Editing a nanobody against a Xylariales protein

How can one binder cover greasy side chains while also satisfying the polar groups beside them? That is the problem at this site on a putative ethyl tert-butyl ether degradation protein from Xylariales, where helices, a strand and loops mix alanine and methionine with arginine and exposed backbone. All structures and binding outcomes here come from a model, and none is measured.

Target sequence, possibly one domain of the protein: MSATPRTTISISYPQGTKFDMDYYLTKHMPLARAKWAQYGLKGCKVVQYGGADGAPYSVQSLLDFDSAEGWTRAVASPEAQDVMADVANFADKRPSMWVGGTVKEESC

Starting nanobody: QVQLVESGGGLVQAGGSLRLSCAASGFELVYSVFHWYRQAPGKEREWVAAIVTSIGLTHYADSVKGRFTISRDNAKNTVYLQMNSLKPEDTAVYYCNVFNFDRDGLFSQYWGQGTQVTVSA

In silico complex, binder last:
Amino acid sequence: MSATPRTTISISYPQGTKFDMDYYLTKHMPLARAKWAQYGLKGCKVVQYGGADGAPYSVQSLLDFDSAEGWTRAVASPEAQDVMADVANFADKRPSMWVGGTVKEESC
Amino acid sequence: QVQLVESGGGLVQAGGSLRLSCAASGFELVYSVFHWYRQAPGKEREWVAAIVTSIGLTHYADSVKGRFTISRDNAKNTVYLQMNSLKPEDTAVYYCNVFNFDRDGLFSQYWGQGTQVTVSA
Repeated sequence: MSATPRTTISISYPQGTKFDMDYYLTKHMPLARAKWAQYGLKGCKVVQYGGADGAPYSVQSLLDFDSAEGWTRAVASPEAQDVMADVANFADKRPSMWVGGTVKEESC
Repeated sequence: QVQLVESGGGLVQAGGSLRLSCAASGFELVYSVFHWYRQAPGKEREWVAAIVTSIGLTHYADSVKGRFTISRDNAKNTVYLQMNSLKPEDTAVYYCNVFNFDRDGLFSQYWGQGTQVTVSA
């Protein structure tokens, strides 16, 4: 329902990435929450795609920020260095990131 | 080859002004977040200001808010830090940093070599 300027950040790891999901879920995502909650990070969804379906990404995270300003403060912060440096601990390829305005979020 | 080159540092008396530049070359700027950091001798590097160059959205550390202004000239791939009402505690090496997301969204980060700002009492 919300028509507010909420912001969704998509973070996608290409197919073929050697990806440590346990580390990601138990170490990396808690690190990101701890560092970025102060900038309005409100939630995340982590998706793993099947390898046979042709999806270009094997793992995708959608981060929910309460504003675009929050996201820009998060990536502009010294805490972003800690989060970005941690990627090497669970993935052997760099992710792709896109910033989107959330047009609608609805429970059905 | 990606380069960030800072310039505009120097010696200035307290209350004075300087304008720093950070010129980027060697990569396409699609979605970029430029940051200014500073580091005084014996201290940890401190975040100062940031700008999202595509839309001009800016952020500042509390210690510089109202005195410093970050801006961009996208035609020149250059970001500026206008520093007014300078204080001796602003003395530091100032570094430019960029988070860049290319047309495929791929994240890269680069640092400049720094430019010295010295504010005398």

Numbering is sequential along each chain and follows no antibody scheme. Edits are always to the binder, and each round is compared with the baseline, the best design so far.

Round 1. In CDR3, S108 hydrogen-bonds to the target's R94. What does S108R do? Prediction: Binding is weaker, and the baseline stays. The model cannot place the variant reliably. A likely reason is that a small hydrogen-bonding partner gives way to a long, positive side chain beside another arginine.

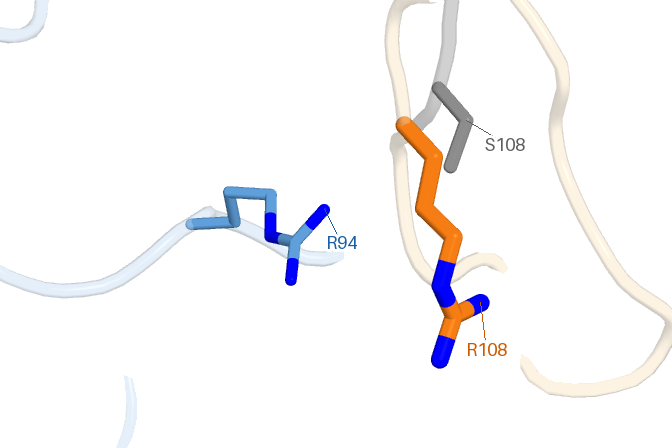
S108R near the target's R94, with the old side chain gray, the new one orange and target residues blue. Here and below, any dashes link polar atoms that lie close in one sampled model; only those that persist from model to model count as bonds in the text.

Round 2. L57 in CDR2 rests against the target's T72. How does L57F fare? Prediction: The gain is large, and this becomes the baseline. F57 covers target T72, R73 and A76, so the broad ring probably suits this helix face better than leucine. Nearby, binder W47 reaches target S77, and binder H59 trades its contact with R73 for a hydrogen bond to the A76 backbone. Binder V52 eases away from T72.

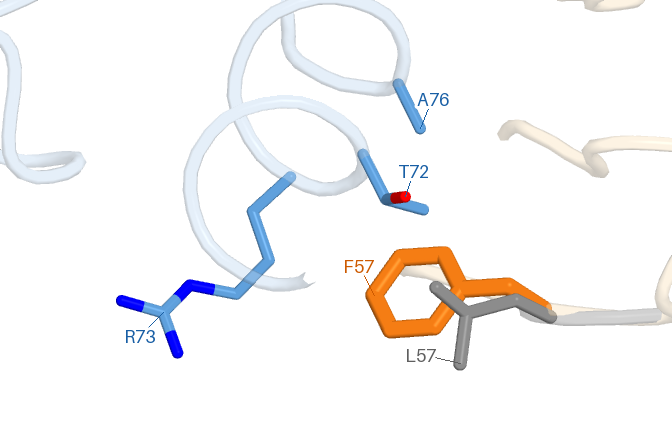
L57F beside target T72, R73 and A76, with the old binder laid onto the new pose.

Round 3. H35 in CDR1 hydrogen-bonds to the backbone of target V75 and touches A76. In CDR3, D104 grazes target S96 and W98, while G105 pairs backbone to backbone with M97. What follows from H35M, D104G and G105S? Prediction: The effect is strongly negative, and no dependable pose emerges. Methionine cannot reproduce the histidine's hydrogen bond, and serine may disturb the backbone pairing, but their effects cannot be separated.

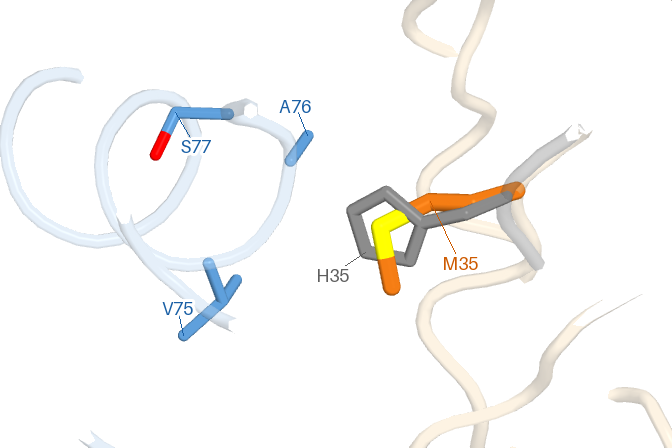
H35M overlaid on the baseline pose, near target V75, A76 and S77.

Round 4. V52 in CDR2 only brushes target T72 and A76. G105 bonds to the target's M97 backbone, and L106 lies against R94. What happens with V52N, G105T and L106I? Prediction: Binding is much weaker, and the placement is uncertain. Threonine and isoleucine both branch close to the backbone, which could strain CDR3 where it meets the target strand. The polar N52 may also contribute.

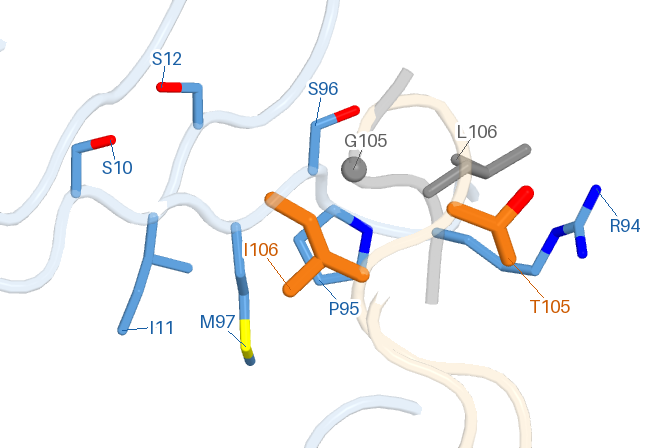
L106I and G105T overlaid on the baseline pose, near target R94, P95, S96 and M97.

Round 5. V33 in CDR1 touches target V75 and A76. In CDR2, A50 also meets A76, and I55 skims T72. How do V33K, A50W and I55L fare? Prediction: The variant is far inferior by the score and has no convincing binding mode. Small nonpolar side chains fit around A76, so a charged lysine or bulky tryptophan plausibly crowds that spot.

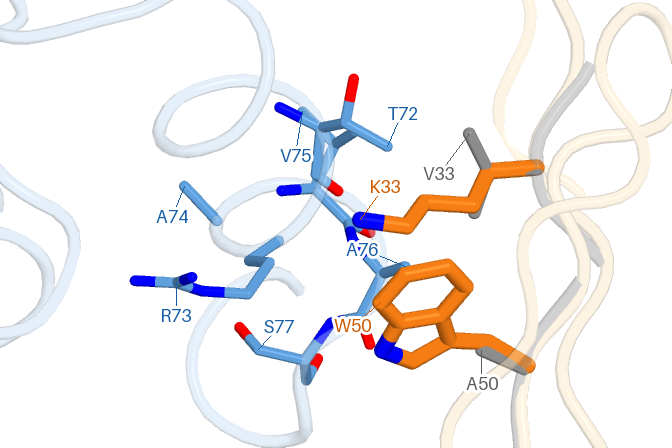
V33K and A50W overlaid on the baseline pose, near target T72, V75 and A76.

Round 6. Y31 in CDR1 lightly touches target W71, T72 and V75, while F99 in CDR3 lies against A80, Q81 and M84. What do Y31F and F99I do? Prediction: They bring a large loss. F31 stays peripheral, and I99 keeps only M84. Binder H35 picks up target S77, but the bond from S108 to target R94 disappears. The reduced reach at 99 is a plausible cause, though it is not tested alone.

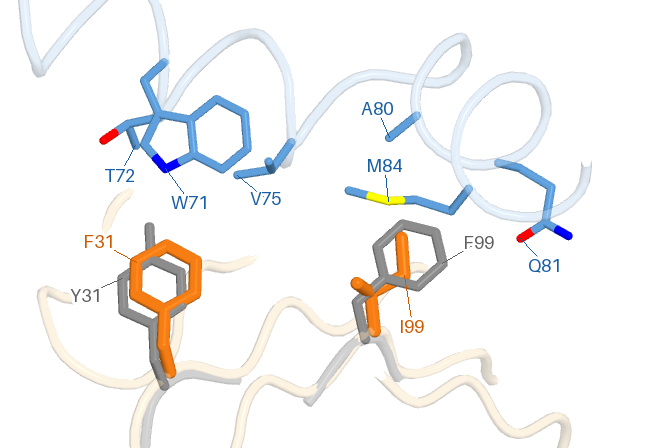
F99I and Y31F with target W71, T72, V75, A80, Q81 and M84.

Round 7. N100 in CDR3 has no lasting contact with the target. What is the effect of N100D? Prediction: Binding is reduced. D100 makes no steady contact either, though binder F107 loses a backbone hydrogen bond to target R94. A change in loop shape is possible, but the contacts do not settle the cause.

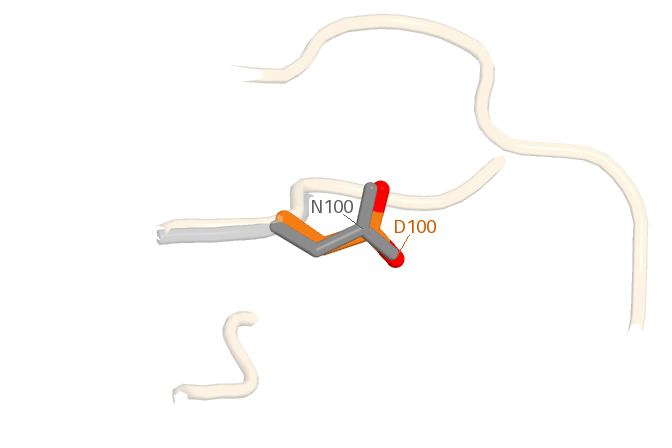
N100D, with no target residue close enough to be drawn.

Round 8. In CDR3, L106 leans on the target's R94, and Q109 hydrogen-bonds to its Q81. What follows from L106T and Q109M? Prediction: Binding is improved, and both edits enter the baseline. T106 still touches R94, M109 settles on target A85, and the framework's W111 now meets target Q81. Added nonpolar contact may outweigh the loss of Q109's hydrogen bond and of F107's backbone bond to R94, although neither edit can take sole credit.

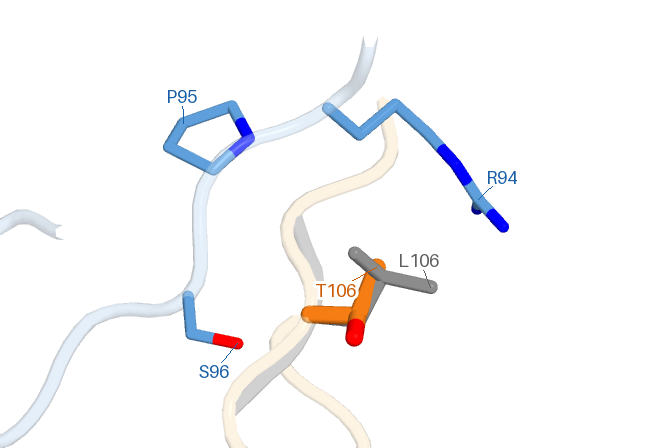
L106T beside target R94, P95 and S96.

Round 9. F107 in CDR3 sits on target M84 and P95, and its backbone bonds to that of P95. How does F107S fare? Prediction: Binding is far weaker, and the model finds no trustworthy pose. This single edit suggests that the ring is an anchor, covering methionine and proline surfaces that a small, polar serine cannot.

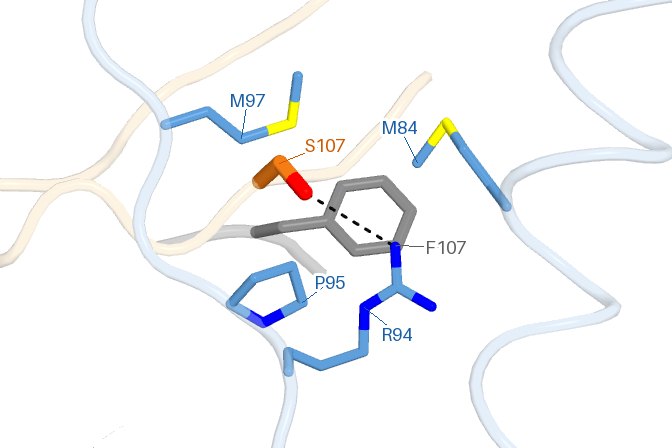
F107S with target M84, R94, P95 and M97.

Round 10. R103 in CDR3 makes glancing contact with the target's W98. What does R103E do? Prediction: Binding is essentially unchanged, so the baseline keeps arginine. E103 grazes W98 just as lightly. Reversing the charge probably matters little because this side chain lies at the rim of the interface.

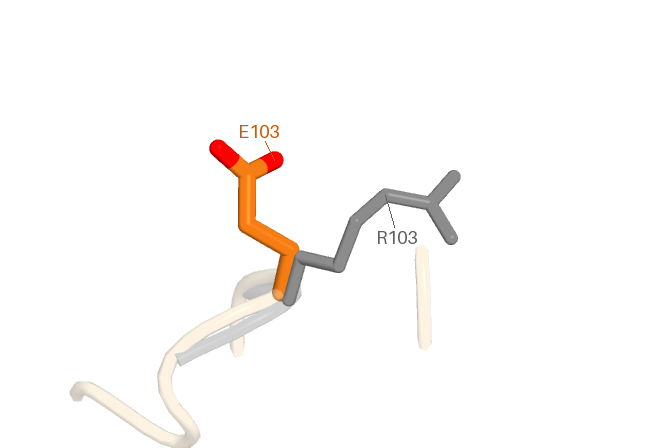
R103E, with no target residue near enough to appear.

Round 11. H35 bonds to the target's V75 backbone and touches A76. F57 covers target T72, R73 and A76, and F99 meets A80 and M84. What happens with H35Q, F57E and F99D? Prediction: The loss is large, and the binder's position is unresolved. Swapping aromatic rings for acids likely removes packing and puts charges against nonpolar surface, even with the positive R73 nearby. The share due to Q35 is unknown.

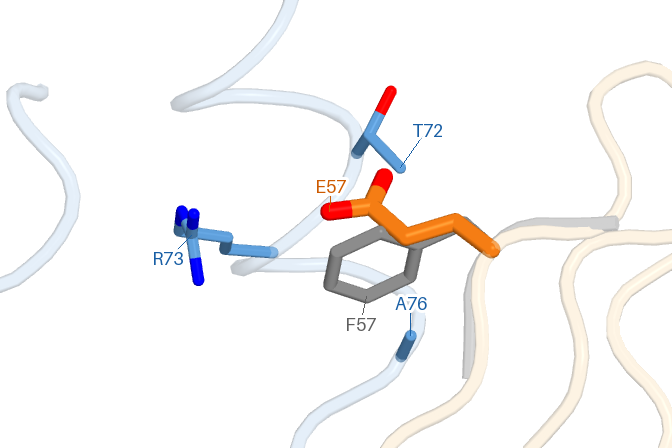
F57E overlaid on the baseline pose, near target T72, R73 and A76.

Round 12. H35 holds its contacts with target V75 and A76, F101 in CDR3 rests on M97, and S108 bonds to R94. How do H35I, F101M and S108K fare? Prediction: The effect is strongly negative, with no reliable complex. Isoleucine offers no side-chain hydrogen bond, methionine removes a ring, and lysine brings positive charge toward R94, as arginine does in round 1. Any of these could be responsible.

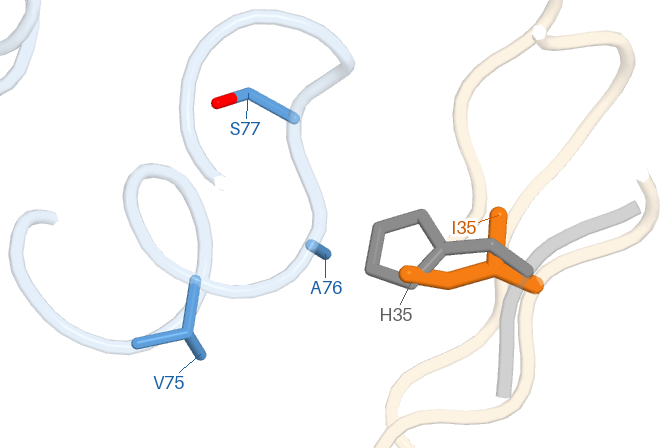
H35I with target V75, A76 and S77.

Round 13. F57 spans target T72, R73 and A76, while N100 makes no steady target contact. What follows from F57L and N100S? Prediction: Binding is greatly reduced. L57 reaches only T72, and binder H59 loses its bond to the target's A76 backbone. This mirrors round 2 and points to the missing ring, although S100, still without steady contact, could play a part.

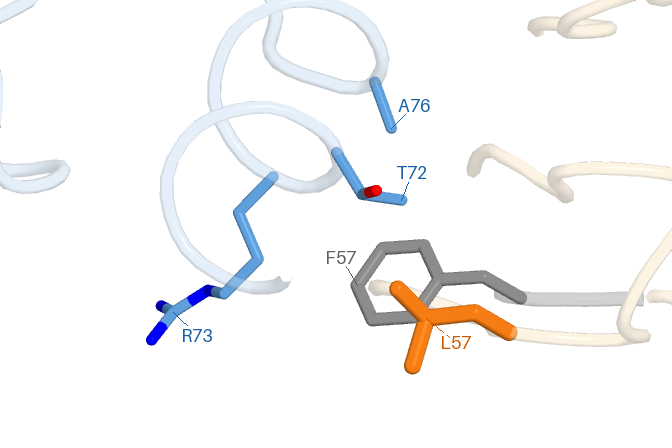
F57L beside target T72, R73 and A76.

Round 14. L29 in CDR1 has no persistent target contact, T106 touches the target's R94, and M109 meets its A85. What do L29I, T106L and M109L do? Prediction: The variant is superior by the score, and all of its edits are carried forward. I29 stays out of contact, L106 keeps R94, and L109 covers M84 as well as A85. Binder F101 gains target M84, F107 gains M97, and the D104 backbone bonds to W98. CDR3 seems to seat more snugly around the target's methionines, but no edit is isolated.

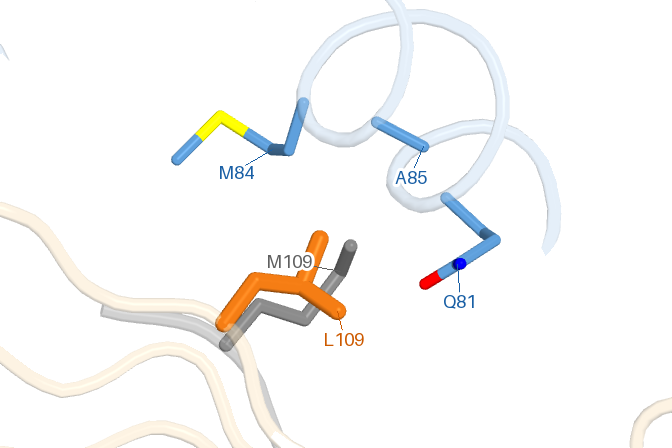
M109L with target Q81, M84 and A85.

Round 15. F99 lies against target A80 and M84, and L106 against R94. What happens with F99W and L106M? Prediction: Binding is much weaker. W99 adds target V75 and M106 adds P95, yet binder V33 loses A76, and both F101 and L109 lose M84. The larger ring may prop the surfaces apart, gaining contact at its neighbors' expense, though M106 could share the blame.

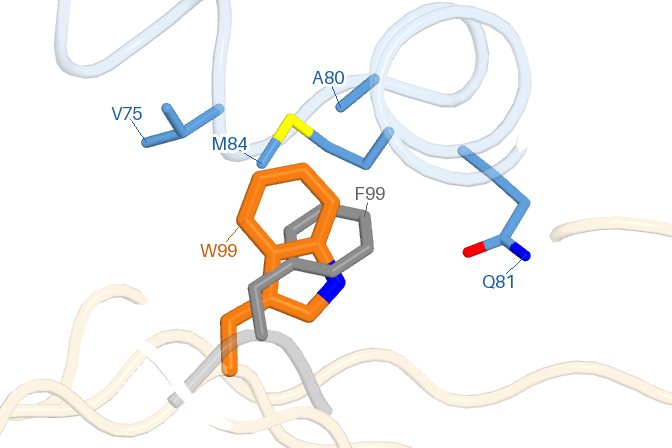
F99W with target V75, A80, Q81 and M84.

Round 16. F99 touches target A80 and M84. F107 covers M84, P95 and M97 and bonds to the P95 backbone, while Y110 in CDR3 just brushes R94. How do F99L, F107Q and Y110R fare? Prediction: There is a large loss, and the baseline stays. L99 retains only M84. Q107 keeps its P95 contacts and adds a backbone bond to R94 but leaves both methionines, and R110 puts positive charge near R94. Binder V33, W47 and F101 also shed contacts. Lost aromatic packing and charge repulsion probably both count.

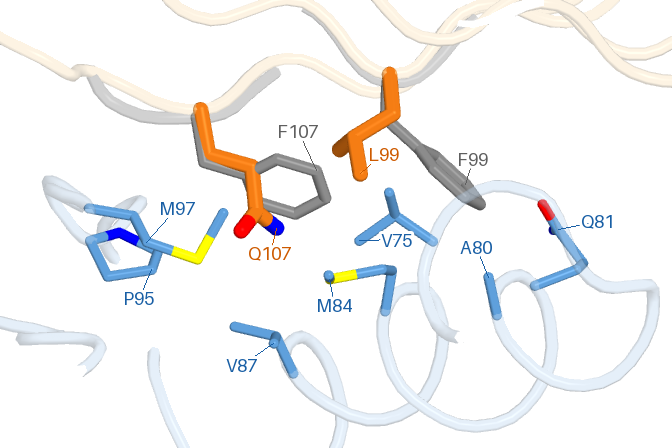
F107Q and F99L with target A80, M84, P95 and M97 among the residues drawn.

The best design overall comes from round 14. It differs from the start by L29I, L57F and Q109L, with position 106 back at leucine. Its predicted binding is far stronger than the start's, and its interface is modelled with confidence.

Final nanobody: QVQLVESGGGLVQAGGSLRLSCAASGFEIVYSVFHWYRQAPGKEREWVAAIVTSIGFTHYADSVKGRFTISRDNAKNTVYLQMNSLKPEDTAVYYCNVFNFDRDGLFSLYWGQGTQVTVSA

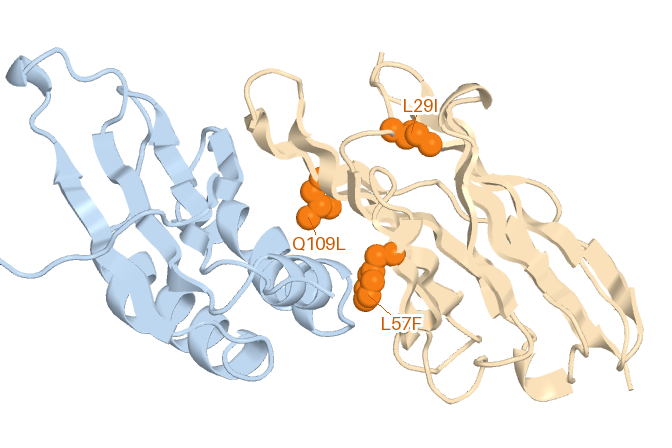
The final complex, with the target pale blue, the binder pale orange and side chains that differ from the start as orange spheres.

What does this target want from a binder? The predictions favor phenylalanine at binder position 57, over target T72, R73 and A76, and at 107, over M84, P95 and M97. Single edits support both choices. Evidence from combined edits also favors F99, F101 and a nonpolar residue such as leucine at 109, all gathered around target M84. Near target A76, the favored designs keep small side chains at 33 and 50, with H35 and H59 hydrogen-bonding to the target backbone. Along the strand and its neighboring loop, they keep G105 paired with target M97 and S108 bonded to R94, while 106 accepts leucine or threonine. Position 103 tolerates either charge.

The predictions argue against positive side chains near target R94, polar replacements for the anchoring rings, extra bulk around target A76, and aspartate at binder position 100. Every variant that shrinks or enlarges F99, or replaces H35 or G105, also scores much lower, though always alongside other edits.